Researcher: The target is a YD repeat-containing protein from Actinomycetes: MEYRWRYQDEQGREVDTSGSDTFADQVDAEDWLSAHWPELRAAGVASVTLLHNESEVYGPMSLSPAD

The starting nanobody, numbered sequentially along its chain, is: EVQLVESGGGLVQPGGSLRLSCAASGFSINSNYSIHWVRRAPGKGEELVARIFASVGSTYYADSVKGRFTISADISKNTAYLQMNSLRVEDTAVYYCARGFLFAGIGGNLGGLDHWGQGTLVTVSS

Predicted starting complex, target first:
């Protein structure tokens, strides 16, 4: 069991993006998010929560840059 | 206007210590932006040294500095710090503070860093 992101839309509903990766460590999950957040936003993801073995590490964290 | 201002560089002998400061303005470091220290040695490319994402408590260090350098943040002063201990001649570089959205700086790709300070020179020499 590893790290993964929980995705939520603007209403707080969980979004299943299919093919969501799991990661062996926290740094890999964080680096992945920085590369892919625009695609997640295009798919309707507004915020993300980092999970480790299904326990929340932190979040929800907004994918909206400061205006 | 987003600004980052580095300070604390100087001349130090091998084995010595320095603390660099990065004073941020125009945005909060307690946000979904991360603060990075990047260094550039003479005749060499840029190297990500450390990253802090203060709002979630995440840090990262390059292998070359692990155990010697510590990144931290004082949210009330909107300032990040790099404590550099056990300095070596190869740490000689201009050190820049930079901001990125989320955990920018993937695999040494610094294109995600959108604002940079002016740099502060660290010289490690006997």
């Amino acid at each position: 069991m590893e790290y993964r992101w929980r995705y939520q839309d603007e209403q707080g509903r969980e979004v299943d993006t299919s093919g969501s990766d799991t990661f062996a460590d926290q740094v890999d999950a964080e680096d992945w998010l920085s590369a892919h957040w625009p695609e997640l936003r295009a798919a309707g993801v507004a915020s993300v929560t980092l999970l480790h073995n299904e326990s929340e590490v932190y979040g929800p964290m907004s994918l909206s840059p400061a205006d | 206007e987003v600004q980052l201002v580095e300070s604390g560089g100087g001349l130090v002998q091998p084995g010595g210590s320095l603390r660099l400061s990065c004073a941020a303005s125009g945005f909060s470091i307690n946000s979904n932006y991360s603060i990075h220290w990047v260094r550039r040695a003479p005749g060499k490319g840029e190297e990500l040294v450390a990253r802090i994402f203060a709002s979630v408590g995440s840090t990262y260090y390059a292998d070359s500095v692990k155990g010697r350098f510590t990144i931290s943040a004082d949210i009330s002063k909107n300032t990040a710090y790099l404590q550099m201990n056990s300095l070596r001649v190869e740490d000689t570089a201009v050190y820049y503070c930079a901001r990125g959205f989320l955990f920018a700086g993937i695999g040494g790709n610094l294109g995600g860093l959108d604002h940079w300070g002016q740099g502060t020179l660290v010289t490690v020499s006997s």

Modeller: Every structure and binding outcome here is computed, not measured.

Researcher: Suppose someone swaps Val56Ile+Phe101Arg into the binder. Is that an upgrade?

Modeller: No, a predicted downgrade, so the starting design remains the parent sequence. Binder Val56 rests on target Tyr58, and Phe101, in CDR3, lies against target Trp37, Leu63, Ser64 and Pro65. The mutant cannot be placed reliably. Arginine may suit that largely nonpolar patch poorly, but either replacement could contribute.

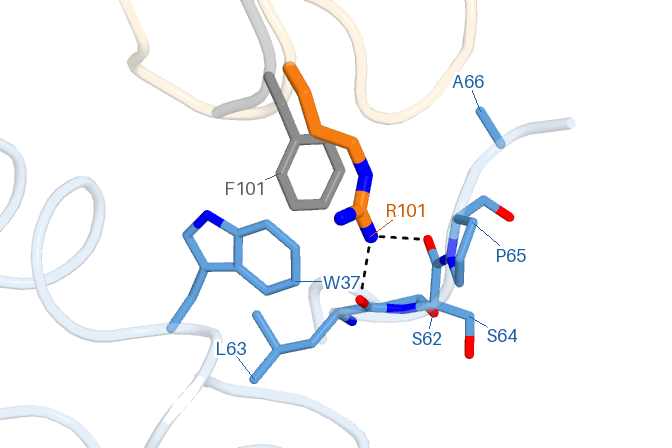
Phe101Arg near target Trp37, Leu63 and Pro65, with the old side chain gray, the new one orange and target residues blue. The close-ups each come from a single predicted structure, whose polar contacts are dashed; a bond that most other predictions lack is treated as absent in the text.

Researcher: Relative to the parent sequence, would Leu102Glu raise or lower binding?

Modeller: Lower it, the prediction says. This CDR3 leucine nestles among target Leu33, Trp37, Met61 and Leu63. With glutamate, no convincing complex emerges, probably because burying a charge among those hydrophobic side chains is costly.

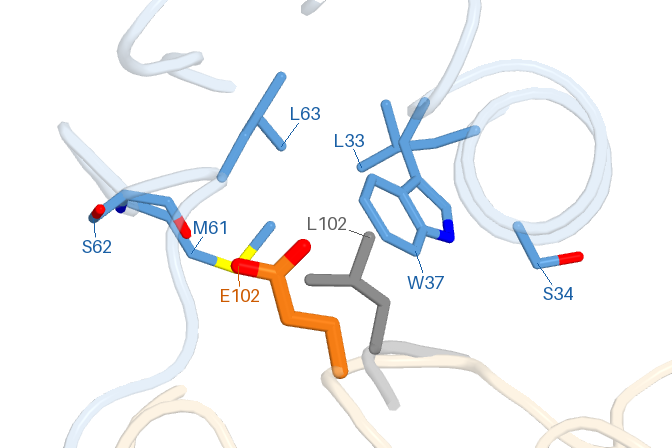
Leu102Glu among target Leu33, Trp37, Met61 and Leu63.

Researcher: What would you expect from Arg51His+Phe101Gly?

Modeller: Expect much weaker binding. In the parent sequence, Arg51 of CDR2 forms a salt bridge with target Asp31, and Phe101 covers the patch around target Trp37. The mutant's placement is uncertain. Glycine removes the ring and may loosen the loop, though its effect is not separated from histidine's.

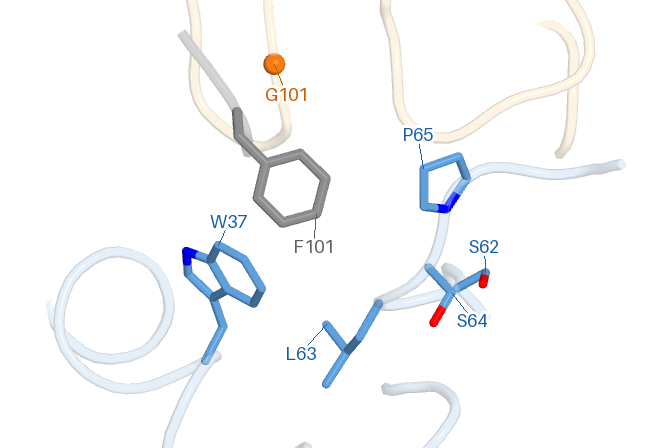
Phe101Gly beside target Trp37, Leu63 and Pro65.

Researcher: Tell me whether Arg51Ser leaves binding better or worse.

Modeller: Better, as modelled, and it enters the parent sequence. Serine gives up the salt bridge to target Asp31 and makes no lasting contact, while binder Tyr60 takes over from binder Ser58 in hydrogen bonding to target Glu30. Those contacts do not readily explain the gain; perhaps the long arginine crowds its neighbours.

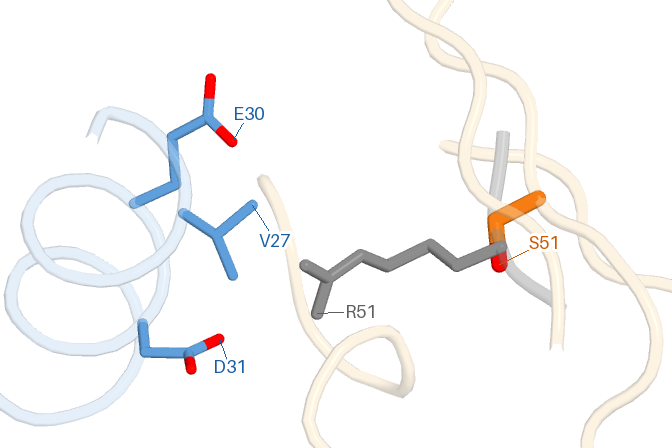
Arg51Ser with target Val27, Glu30 and Asp31.

Researcher: Can you tell me how binding shifts, if at all, with Ser55Leu+Ile106Gln?

Modeller: Predicted binding shifts upward, and both replacements carry forward. In CDR2, leucine reaches target Met61, where serine has no stable contact. In CDR3, isoleucine only grazes target Asp31, whereas glutamine hydrogen bonds to target Glu30 and Asp31. Each seems to match its surroundings, so neither gets sole credit.

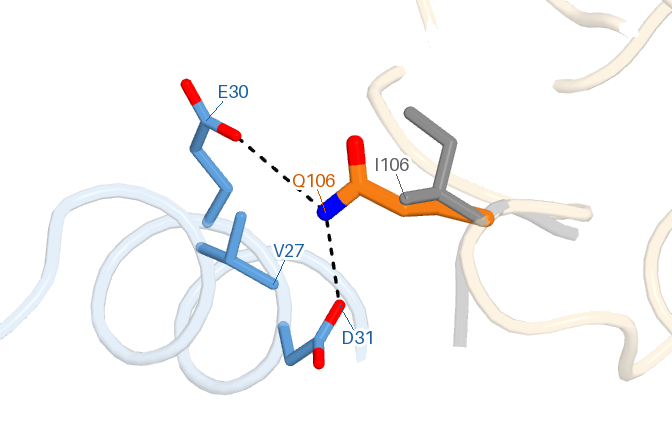
Ile106Gln facing target Val27, Glu30 and Asp31.

Researcher: Suppose Leu102Lys goes in. Would that be an upgrade?

Modeller: No, a large predicted downgrade. Leucine's fit against target Leu33, Trp37, Met61 and Leu63 gives way to an unresolved binding arrangement. Taken with the glutamate mutant, this suggests the hydrophobic cluster tolerates neither charge.

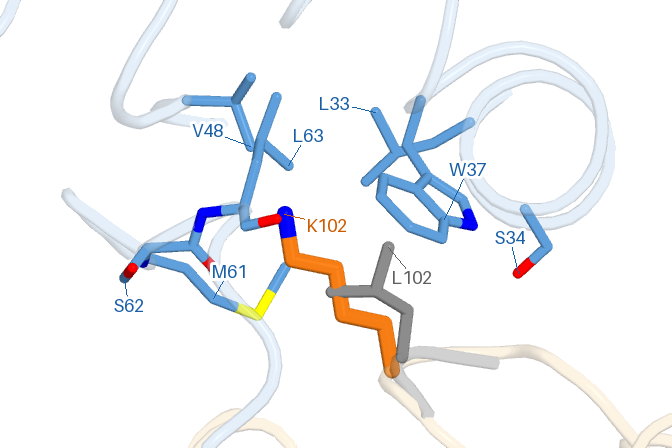
Leu102Lys laid onto the parent's pose, near target Leu33, Trp37, Met61 and Leu63.

Researcher: Would Asn32Thr+Leu102Tyr be expected to raise or lower binding?

Modeller: It is expected to lower it sharply. Binder Asn32, in CDR1, hydrogen bonds to the backbone of target Ser62 and Ser64, while binder Leu102 fills the hydrophobic cluster. The mutant has no dependable pose. Tyrosine may be too bulky, threonine may miss those bonds, or both.

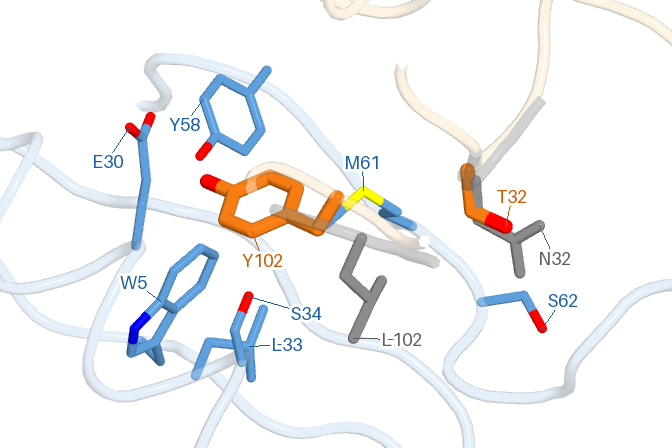
Asn32Thr+Leu102Tyr laid onto the parent's pose, with target Leu33, Tyr58, Met61 and Ser62.

Researcher: What should I expect if Phe101Asn is applied?

Modeller: Expect far weaker binding. The binder docks differently: asparagine leaves the patch around target Trp37, hydrogen bonds to target Asp31 and touches target Ser34. A small polar amide apparently cannot anchor the loop as the ring does.

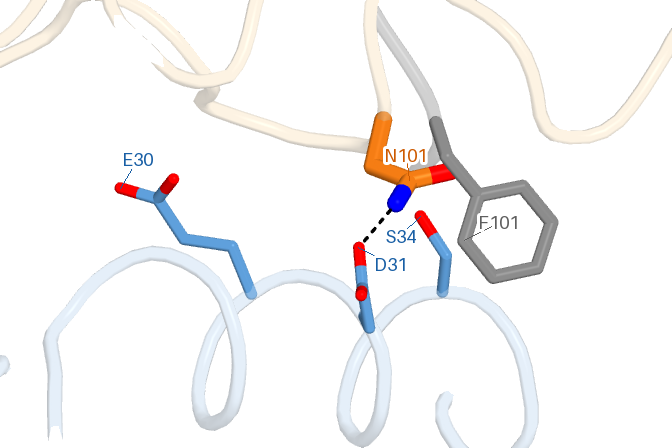
Phe101Asn with the parent laid onto the mutant's pose, near target Glu30, Asp31 and Ser34.

Researcher: Does Val56Trp leave the binder better or worse off?

Modeller: Much worse, by prediction. At this CDR2 position, tryptophan keeps valine's contact with target Tyr58 and adds target Gly59 and Met61. However, binder Leu55 loses target Met61, binder Leu102 loses target Leu63, and binder Arg99 loses its salt bridge to target Asp67. The large ring seems to disturb the wider fit.

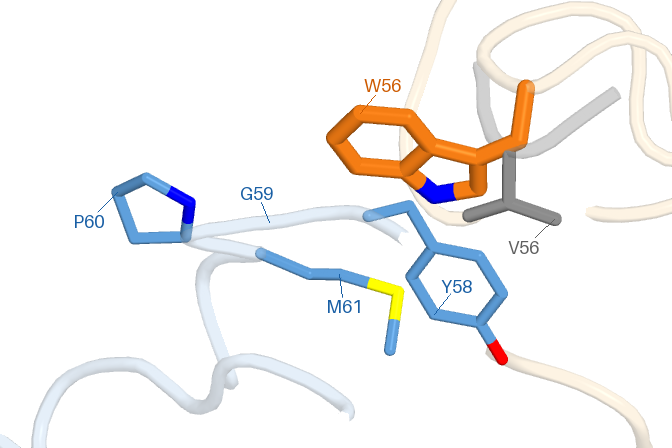
Val56Trp alongside target Tyr58, Gly59, Pro60 and Met61.

Researcher: How does binding shift, if at all, with Gln106Pro?

Modeller: Computed binding shifts downward. Glutamine's hydrogen bonds to target Glu30 and Asp31 give way to a faint brush with Asp31, and binder Phe103 loses target Tyr58. Proline cannot donate hydrogen bonds and restricts the backbone, and either may matter.

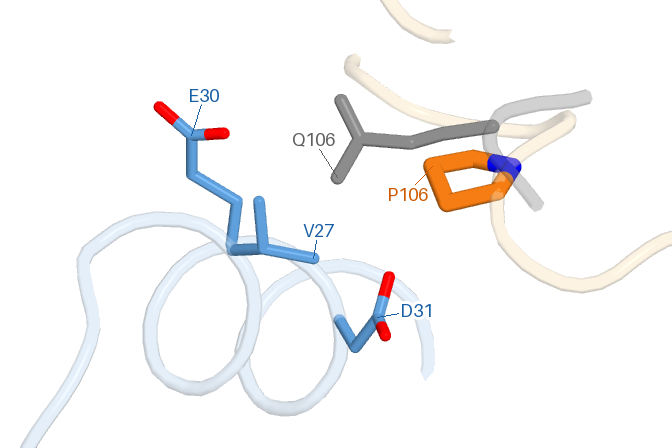
Gln106Pro near target Val27, Glu30 and Asp31.

Researcher: Suppose someone swaps in Phe101Leu. Is that an upgrade?

Modeller: No, a steep downgrade in predicted binding. The pose changes, with leucine against target Asp31 and Ser34, away from phenylalanine's partners around target Trp37. Being hydrophobic is apparently not enough here.

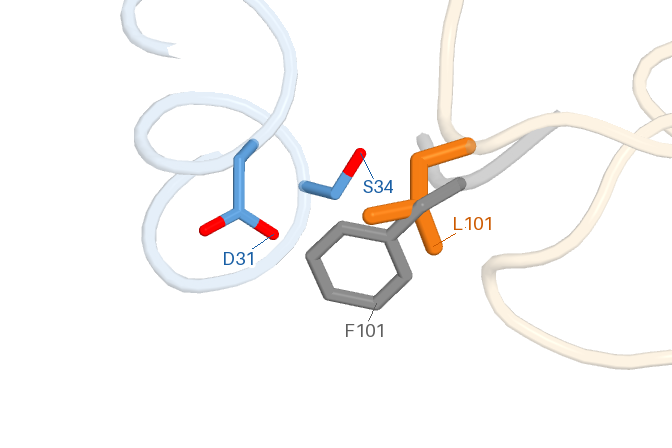
Phe101Leu with the parent laid onto the mutant's pose, beside target Asp31 and Ser34.

Researcher: Relative to the parent sequence, would Phe53Leu raise or lower binding?

Modeller: It is predicted to raise it, and the replacement is kept. Both side chains meet target Met61 from CDR2. Binder Asn32 now reaches that methionine too, while binder Leu55 slips off it and binder Arg99 loses its bridge to target Asp67. The smaller residue may fit more comfortably, but these mixed changes leave the reason open.

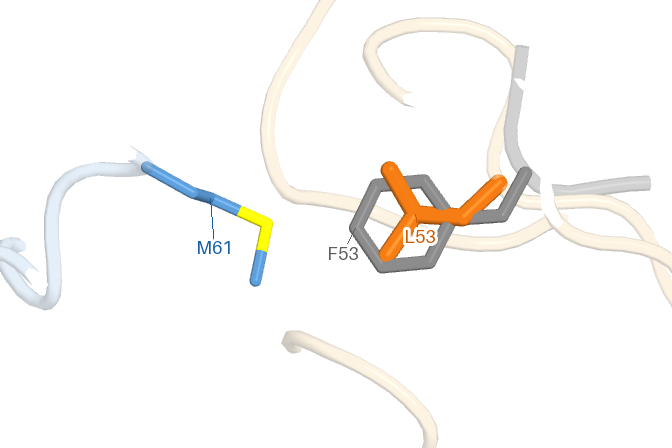
Phe53Leu next to target Met61.

Researcher: What would you expect with Asn32His?

Modeller: Expect considerably weaker binding. Asparagine touches target Met61 and hydrogen bonds to the target backbone at Ser62 and Ser64; histidine keeps only the Ser62 bond and leans on target Pro65. Binder Leu55 replaces binder Leu53 on target Met61, while binder Tyr33 and Phe101 lose their packing against target Ala66 and Leu63, respectively. The compact amide probably fits this backbone better.

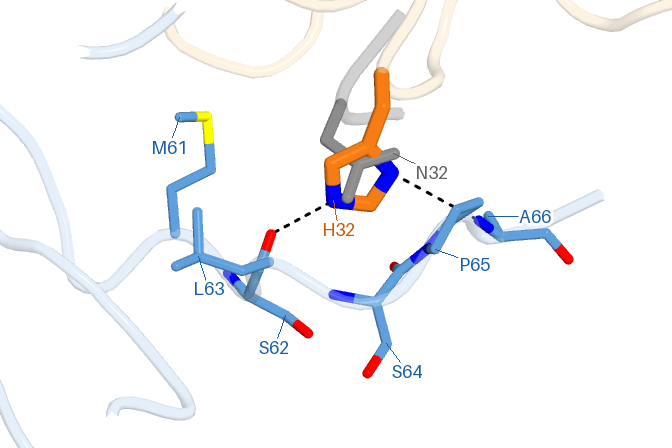
Asn32His along the target loop from Met61 to Ala66.

Researcher: Tell me whether Phe101Trp makes binding better or worse.

Modeller: Far worse, as computed. Tryptophan retains target Trp37, Ser64 and Pro65 but trades Leu63 for Ala66. Binder Asn32 loses target Met61 and its bond to target Ser64, and binder Phe103 loses target Leu33. The larger ring likely displaces its neighbours.

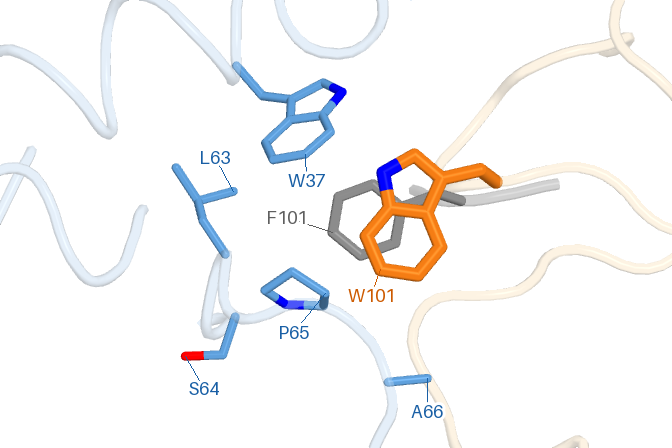
Phe101Trp with target Trp37, Leu63, Pro65 and Ala66.

Researcher: Could you say how binding shifts with Phe101Ile+Ala104Val?

Modeller: It shifts downward in the prediction. Isoleucine keeps target Trp37 and Pro65 but misses Leu63 and Ser64. Valine, also in CDR3, preserves alanine's backbone hydrogen bond to target Ser34. Reduced coverage by isoleucine is a plausible cause, though valine's share is unknown.

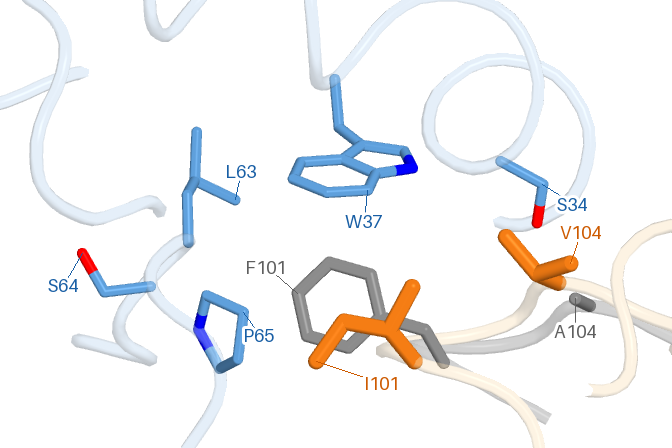
Phe101Ile+Ala104Val near target Ser34, Trp37, Leu63 and Pro65.

Researcher: Suppose the replacement is Leu55Val. Would that be an upgrade?

Modeller: No, a modelled downgrade. Leucine only skims target Met61 in this parent sequence, and valine does the same, so the contacts do not explain the difference.

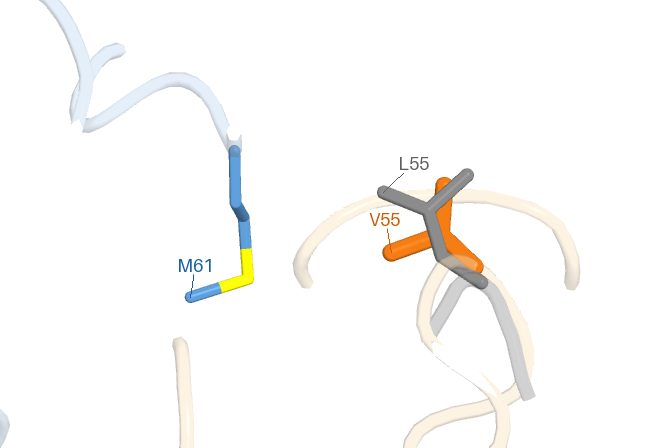
Leu55Val beside target Met61.

Researcher: Would Tyr33Phe raise or lower binding?

Modeller: Raise it, by prediction, so this mutant becomes the parent sequence. The CDR1 tyrosine rests only on target Ala66, whereas phenylalanine spans target Pro65, Ala66 and Asp67. Binder Leu55 also regains target Met61. Removing the hydroxyl may let the ring settle closer to the target loop.

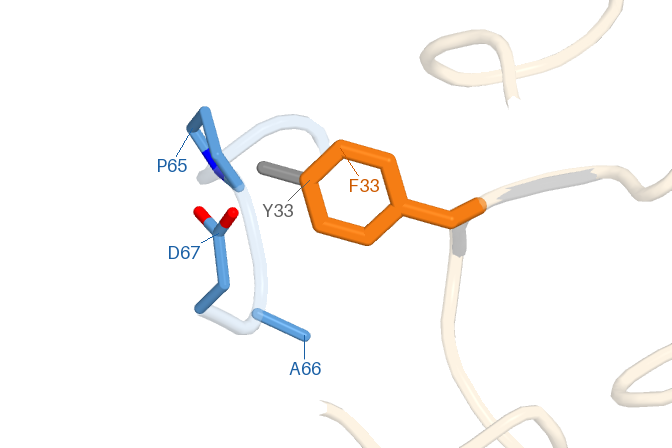
Tyr33Phe against target Pro65, Ala66 and Asp67.

Researcher: What would you expect if Gln106Lys is applied?

Modeller: Expect weaker binding. Glutamine touches target Val27 and hydrogen bonds to target Glu30. Lysine forms a salt bridge with that glutamate, but binder Tyr60 loses target Val27, binder Phe103 loses target Tyr58, and binder Ala104 loses its backbone bond to target Ser34. The charge pair seemingly does not repay those losses.

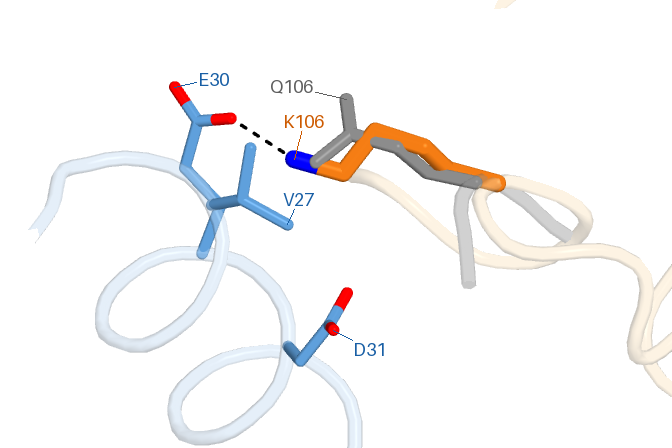
Gln106Lys with target Val27, Glu30 and Asp31.

Researcher: Does Phe33Ile leave binding better or worse than the parent sequence?

Modeller: Worse, as modelled. Of target Pro65, Ala66 and Asp67, isoleucine reaches only Ala66. Binder Asn32 loses a hydrogen bond to that alanine's backbone, and binder Leu55 and Phe103 lose target Met61 and Tyr58, respectively. A flat ring probably covers this stretch better than a branched chain.

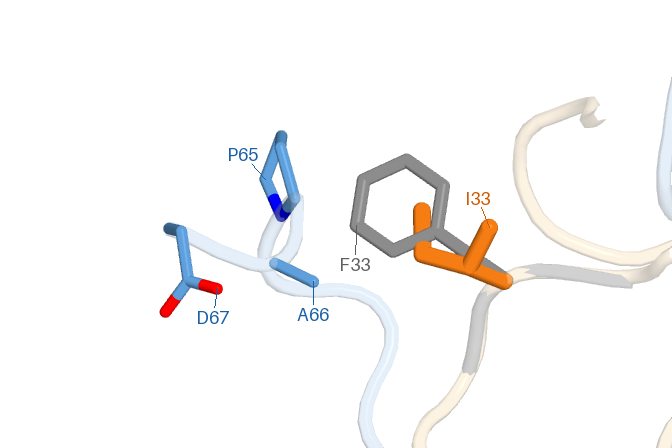
Phe33Ile near target Pro65, Ala66 and Asp67.

Researcher: Which design comes out best overall?

Modeller: The one carrying Tyr33Phe+Arg51Ser+Phe53Leu+Ser55Leu+Ile106Gln. It is predicted to bind far better than the starting nanobody, with a confidently modelled interface. Its sequence is: EVQLVESGGGLVQPGGSLRLSCAASGFSINSNFSIHWVRRAPGKGEELVASILALVGSTYYADSVKGRFTISADISKNTAYLQMNSLRVEDTAVYYCARGFLFAGQGGNLGGLDHWGQGTLVTVSS

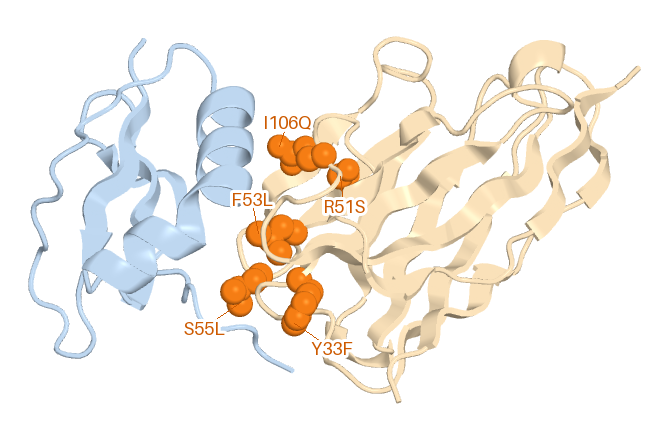
The whole final complex, with the target pale blue, the binder pale orange and side chains that differ from the start as orange spheres.

Researcher: What does this target want from a binder?

Modeller: The predictions favor a closely fitted hydrophobic core in CDR3. Binder Phe101 covers target Trp37, Leu63, Ser64 and Pro65, and binder Leu102 sits among target Leu33, Trp37, Met61 and Leu63. Binder Phe103, never varied, extends the packing and joins binder Ala104 in backbone hydrogen bonds to target Ser34.

Along the target's loop from Met61 to Asp67, they favor a compact amide at binder position 32 for backbone bonds, phenylalanine at 33, and leucines at 53 and 55. Binder Val56 supplies modest bulk against target Tyr58. Near target Glu30 and Asp31, neutral polar residues fare best among those tried: serine at binder position 51 and glutamine at 106.

They disfavor charge at binder position 102, smaller or larger substitutes for Phe101, histidine at 32, tryptophan at 56, proline at 106, and beta-branched residues at 33 or 55. Nor is a salt bridge enough to justify a residue: both Arg51 and Lys106 in the binder pair with the target's acidic helix, yet their neutral alternatives are predicted to bind better.